# Side-chain swaps in a nanobody against a DUF6881 domain-containing protein

The target is a DUF6881 domain-containing protein from Pseudomonadota.

Target sequence: MSSYIYSKWHNSPENYPVEFYSELNNDRFETRKVEIFKDGSLGFASQKASSKTTKLGIAAVPPLNEIANQAEFDIKTITPQQFEAKWKEATEK

Starting nanobody, numbered sequentially along the chain: QLQLVESGGGLVQAGGSMRLSCAASRNTIDLFMGWHRQAPGKQRELVAKIILGIASYADSVKGRFTISRDNTKNTVYLQMNSLKVEDTAVYYCAAIDAEIFRYYWGQGTQVTVSS

This is the structural model for those sequences.
Amino acid sequence: MSSYIYSKWHNSPENYPVEFYSELNNDRFETRKVEIFKDGSLGFASQKASSKTTKLGIAAVPPLNEIANQAEFDIKTITPQQFEAKWKEATEK
Amino acid sequence: QLQLVESGGGLVQAGGSMRLSCAASRNTIDLFMGWHRQAPGKQRELVAKIILGIASYADSVKGRFTISRDNTKNTVYLQMNSLKVEDTAVYYCAAIDAEIFRYYWGQGTQVTVSS
């Protein structure tokens, strides 16, 4: 069963994403991801296809409470519908 | 798991110089590295960061501090020149793995600038 999270990286570097929408498998590895950059552009990644600069991570994403304890990130669970809407935005024109 | 160990802190007179080192337990080429500091009773603040070879600095230290990175030694440095009493703080090395939304922190090294 997949889980879905949203993350915001406060003060992220100029060429790096500010927001992340992530689909995780049961072992918490990314299976799909959308990245939002400071200029509003979107990157996406899955096992089948990726935009130019976005790729799936190779490490398991930590439990949310570990991420949420860091002032540098906001994080929350989201619904599959919220993820899918963003995925369509990133992969369709 | 990543461990970071700071060294080089200590007591220095105002106007002096000091170099901090941060040794990482493994290769950090894909990680963002930075220095933060926390003075007594204040919030931790970013001092300098280096990301993909590009350094940036807090306004309070521009022109006096220089961050550099030696990827062959897995070490990041902070050269601090023209030190002021207000630079007194515990200095923390940080590494950021954005793929897993994780900051790694060292234990900190005390820098004390006396007048």

Every structure and every change in binding described here is predicted by a computational model, and none is measured.

Step 1. The first swap is F101→M, in the binder's CDR3 loop. The starting design has no reliable placement on the target, so the contacts of F101 are unknown. The predicted consequence is weakened binding. The methionine variant cannot be placed reliably either, which leaves no contacts to explain the result, and F101 stays.

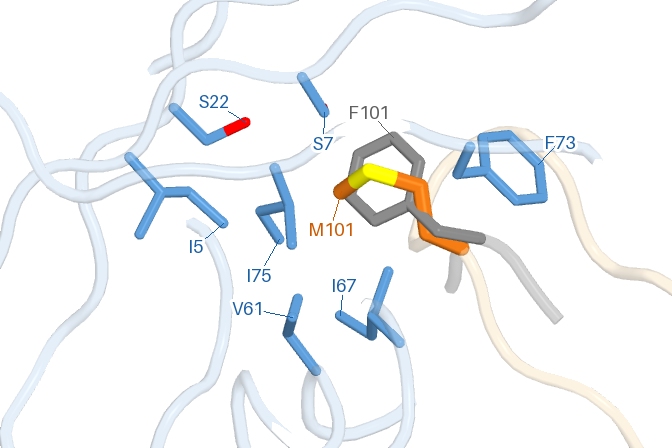
The binder's F101→M swap, with the old side chain in gray, the new one in orange, and target residues including I5, S7, V61 and F73 in blue. Throughout, dashed lines are the polar contacts of just the one model drawn; a bond that most other predictions lack is treated as absent in the text.

Step 2. At the same position, F101→V replaces the aromatic ring, its partners still unknown, with a small branched side chain. The mutation compromises predicted affinity for the target. Again there is no dependable pose. As methionine and valine both fall short, the size or flat shape of phenylalanine may matter.

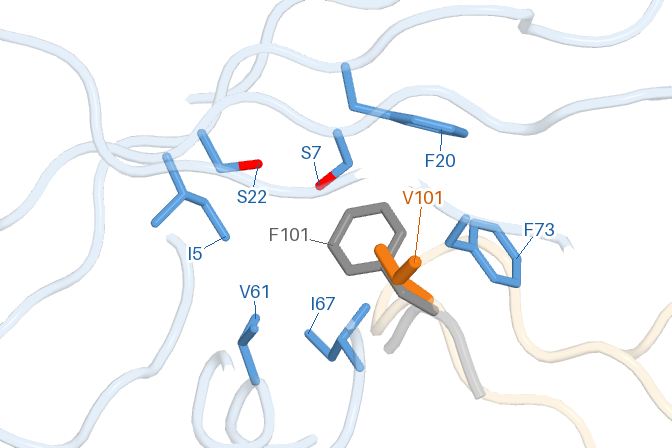
The F101→V swap, shown with target residues including I5, F20, V61 and F73.

Step 3. Next door in CDR3, I100→V shortens by one carbon a side chain whose contacts are likewise undefined. When you put this swap into the binder, modelled affinity falls. The variant's placement is too uncertain to suggest why, and the starting design remains the best design so far.

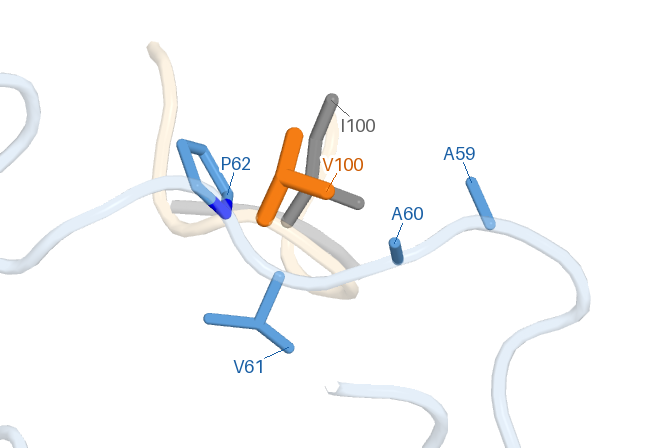
The I100→V swap, shown with target residues A59, A60, V61 and P62.

Step 4. Y103→A cuts a large CDR3 side chain, with no assignable contacts, down to a methyl group. The consequence is greatly strengthened binding in the prediction. The binder now takes a well-defined position, in which A103 rests against the target's E72 and makes a backbone hydrogen bond to its Q70. Such a bond needs no particular side chain, so a plausible reading is that the bulky tyrosine keeps the loop from settling close enough. This variant becomes the best design so far.

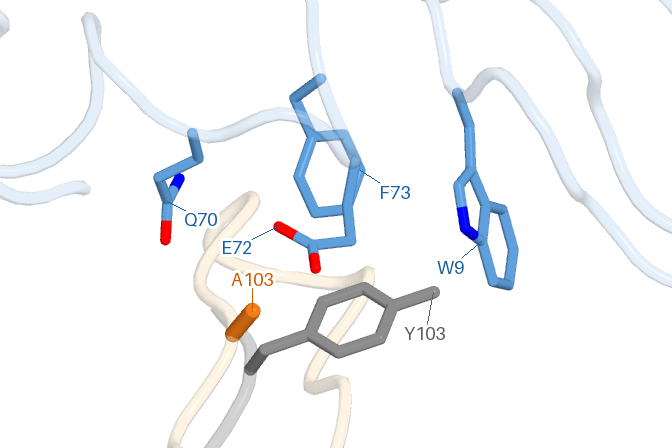
The Y103→A swap, shown with target residues W9, Q70, E72 and F73.

Step 5. With A103 carried forward, the next swap is F101→I. The binder's F101 can now be seen among the target's I5, S7, F20, V61, F73 and I75, a mostly hydrophobic pocket built largely from strands, and it makes a backbone hydrogen bond to Q70. The mutation severely compromises computed affinity. The defined pose is lost, which suggests that isoleucine, though hydrophobic, cannot fill the pocket as a flat ring does. F101 is retained.

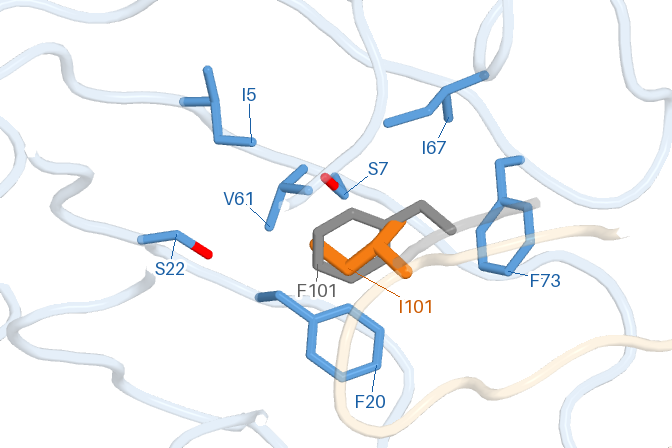
The F101→I swap, shown with target residues including I5, S7, F20, V61 and F73.

Step 6. E99→R reverses the charge of a CDR3 residue that only grazes the target's E30, G57, I58 and V61. When you put arginine here, predicted affinity falls. R99 keeps just a faint contact with E30 and forms no salt bridge. An opposite charge nearby is apparently not enough, although contacts this light do not settle the cause. E99 stays.

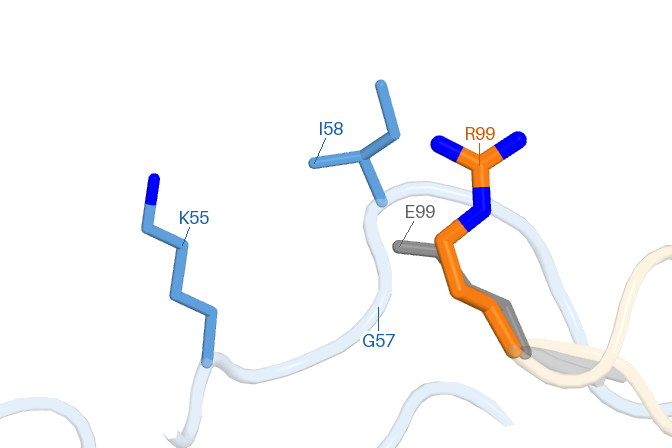
The E99→R swap, shown with target residues K55, G57 and I58.

Step 7. I100→Y enlarges the CDR3 residue that lies against A59 and P62 in a target loop. The modelled consequence is much weaker binding. The variant has no trustworthy pose, perhaps because this small nonpolar surface suits isoleucine but leaves no room for a long ring with a polar tip. Since the smaller valine also does worse, the position seems to need a close match in size, and I100 is kept.

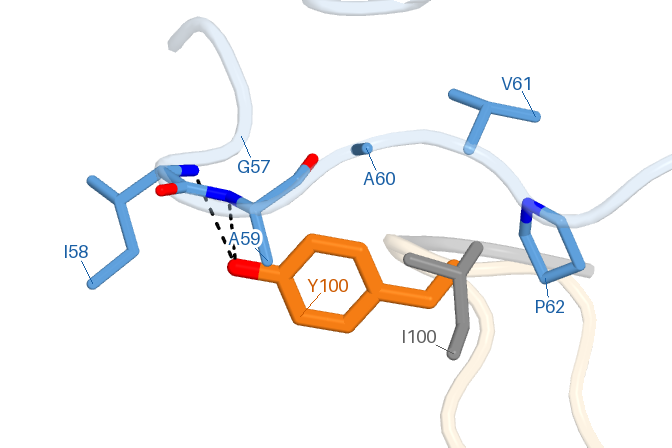
The I100→Y swap, shown with target residues G57 through P62.

Step 8. In CDR2, K49→I replaces a lysine that only brushes the target loop at N11, S12 and P13. The mutation boosts predicted affinity. I49 sits against P13 and the binder's framework residue L46 now meets N11, while the binder's W105 loses its contact with the target's E72. A proline ring offers a nonpolar face, which probably suits isoleucine better than a flexible, charged lysine. I49 joins A103 in the best design so far.

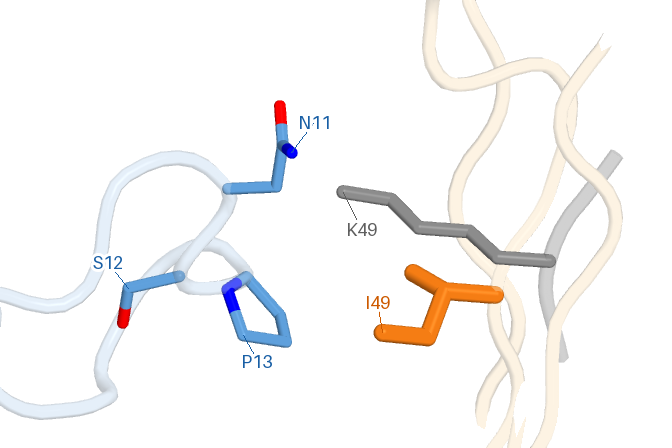
The K49→I swap, shown with target residues N11, S12 and P13.

Step 9. I96→N puts an amide in place of a CDR3 isoleucine that presses against the target's W9, E72 and F73. When you make this swap, computed affinity falls sharply. N96 touches the same residues, so the likely difference is chemical: a polar amide gives up water to lie beside aromatic rings and gains no hydrogen bond to the target in return. The design keeps I96.

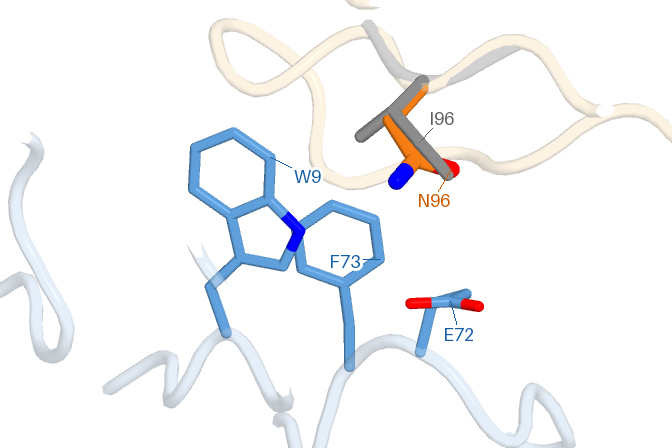
The I96→N swap, shown with target residues W9, E72 and F73.

Step 10. F101→L tries leucine where the binder's ring contacts the target's I5, S7, F20, V61, F73 and I75. The predicted consequence is greatly weakened binding, and the binder can no longer be placed with confidence. Leucine branches at the same carbon as phenylalanine, but it is shorter and not flat, so it probably leaves part of the pocket empty. The swap is dropped.

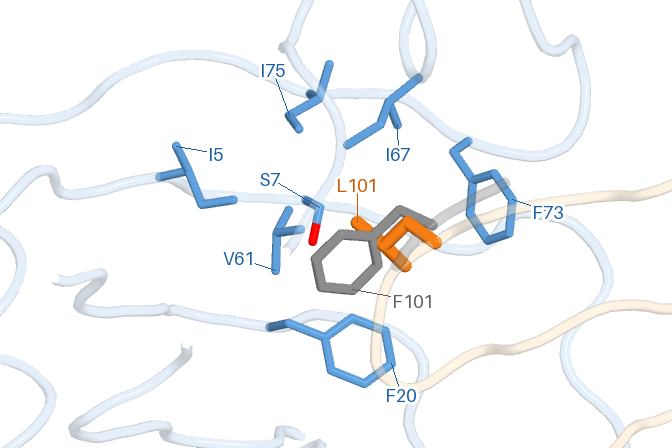
The F101→L swap, shown with target residues including I5, F20, F73 and I75.

Step 11. S56→E lengthens a CDR2 residue that has no consistent contact with the target. The mutation boosts modelled affinity. E56 lies along the target's P13 and E14 and forms a hydrogen bond to the backbone of E14. The gain probably comes from reach: glutamate spans a gap that serine cannot, and it can engage the backbone even of a residue with the same charge. The best design so far now carries I49, E56 and A103.

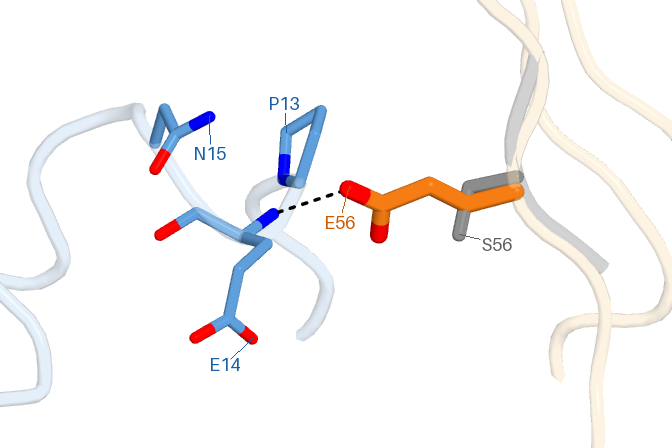
The S56→E swap, shown with target residues P13, E14 and N15.

Step 12. F101→L comes up again, now with E56 present. Here the binder's F101 touches the target's I5, S7, F20, V61 and F73 and makes a backbone hydrogen bond to Q70. When you put leucine into this binder, predicted affinity falls steeply. This time there is a pose to inspect: L101 keeps the hydrogen bond but nestles against only I67 and F73. The binder's E99 gains a hydrogen bond to the backbone of the target's A59, while I100 loses A59 and R102 loses the target's P62 and I67. A poorly filled pocket seems to disturb the neighbouring CDR3 residues too, and F101 stays.

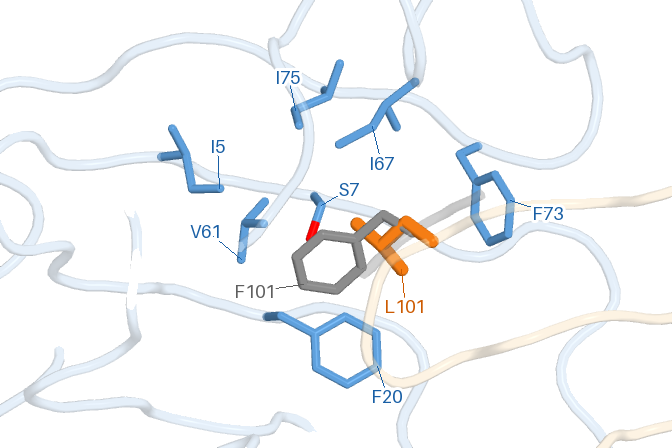
The F101→L swap, shown with target residues including F20, V61, I67 and F73.

Step 13. F101→T puts a small polar residue in place of that same ring, with its pocket contacts and backbone bond to the target's Q70. The computed consequence is far weaker binding. No reliable pose remains. Threonine offers neither the volume nor the nonpolar surface that the pocket appears to need, and it is not carried forward.

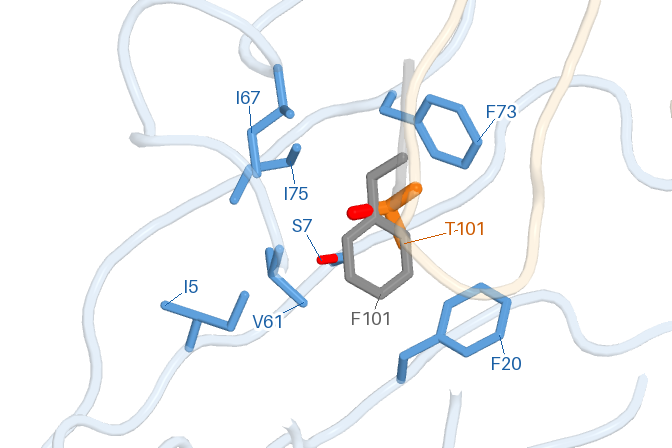
The F101→T swap, shown with target residues including I5, S7, F20, V61 and F73.

Step 14. In CDR1, F32→V shrinks a side chain that leans on the target's W9, P13 and Y16. The mutation spares predicted affinity, leaving it about the same. V32 holds on to W9 and P13 but not Y16, and the binder's I51 picks up a contact with P13, which may offset the loss. With no clear gain, the best design so far keeps F32.

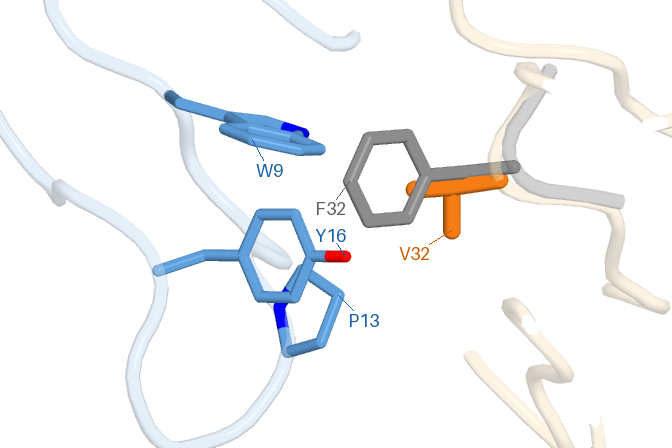
The F32→V swap, shown with target residues W9, P13 and Y16.

Step 15. F32→M replaces the same ring, beside the target's W9, P13 and Y16, with a flexible chain. When you put methionine here, modelled affinity falls. Like valine, it keeps W9 and P13 and loses Y16. Elsewhere the binder's I51 reaches P13, and its A103 and W105 reach the target's E72. These contacts do not explain why methionine fares worse than valine, though the cost of ordering a flexible side chain is one possibility. F32 stays.

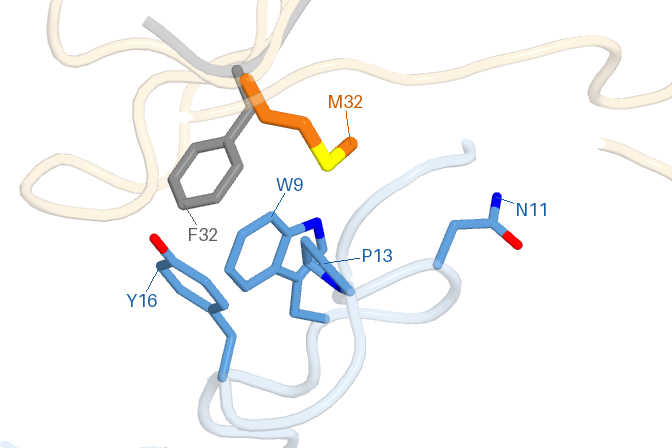
The F32→M swap, shown with target residues W9, N11, P13 and Y16.

Step 16. R102→F removes a CDR3 arginine that lies across the target's P62 and I67 and forms a salt bridge with E66 in a target helix. The predicted consequence is roughly preserved binding. F102 keeps only the I67 contact, while the binder's A103 gains the target's E72 and its I100 loses A59. The salt bridge may contribute little, or nonpolar packing may make up for it. The swap is not adopted.

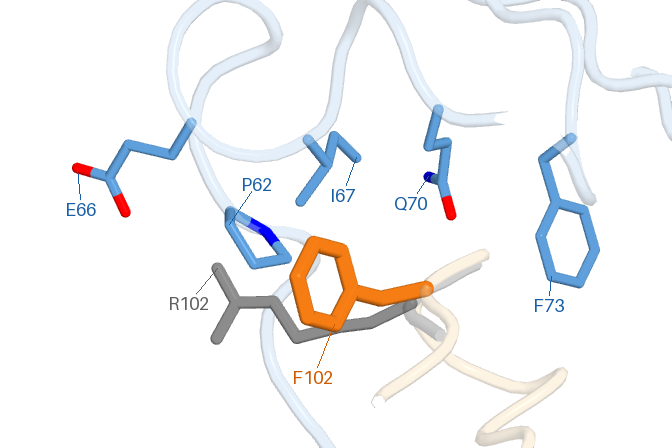
The R102→F swap, shown with target residues including P62, E66 and I67.

The highest-ranked variant of the series combines K49→I, S56→E and Y103→A. It has a confidently modelled interface and is predicted to bind far better than the starting design.

Final sequence: QLQLVESGGGLVQAGGSMRLSCAASRNTIDLFMGWHRQAPGKQRELVAIIILGIAEYADSVKGRFTISRDNTKNTVYLQMNSLKVEDTAVYYCAAIDAEIFRAYWGQGTQVTVSS

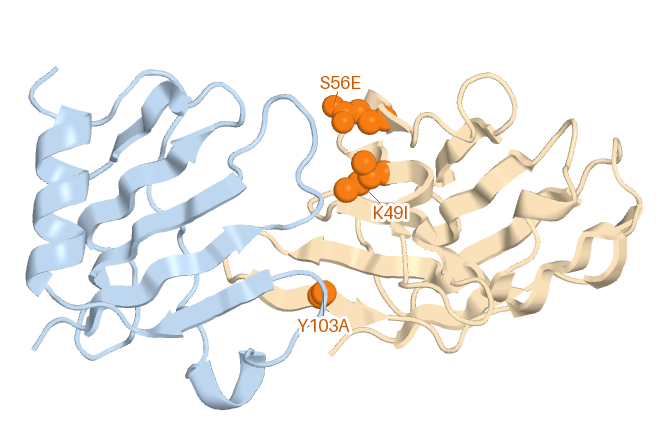
The whole final complex, with the target in pale blue, the binder in pale orange, and the side chains that differ from the start as orange spheres.

Against this target, the predictions favor a binder anchored by hydrophobic CDR3 residues. They call for phenylalanine at 101 in the pocket formed by the target's I5, S7, F20, V61 and F73, isoleucine at 96 against W9 and F73, and isoleucine at 100 against A59 and P62. At 103 they strongly prefer a small alanine to tyrosine, with the backbone there and at 101 bonding to the target's Q70. The target loop around P13 offers a second patch, which favors a nonpolar isoleucine at binder position 49 and a glutamate at 56 long enough to reach the backbone of E14.

There is some freedom at binder position 32, where valine does about as well as phenylalanine, and at 102, where phenylalanine does about as well as arginine. The predictions argue against smaller, nonaromatic residues at 101, a polar amide at 96, tyrosine or valine at 100, arginine at 99 and methionine at 32.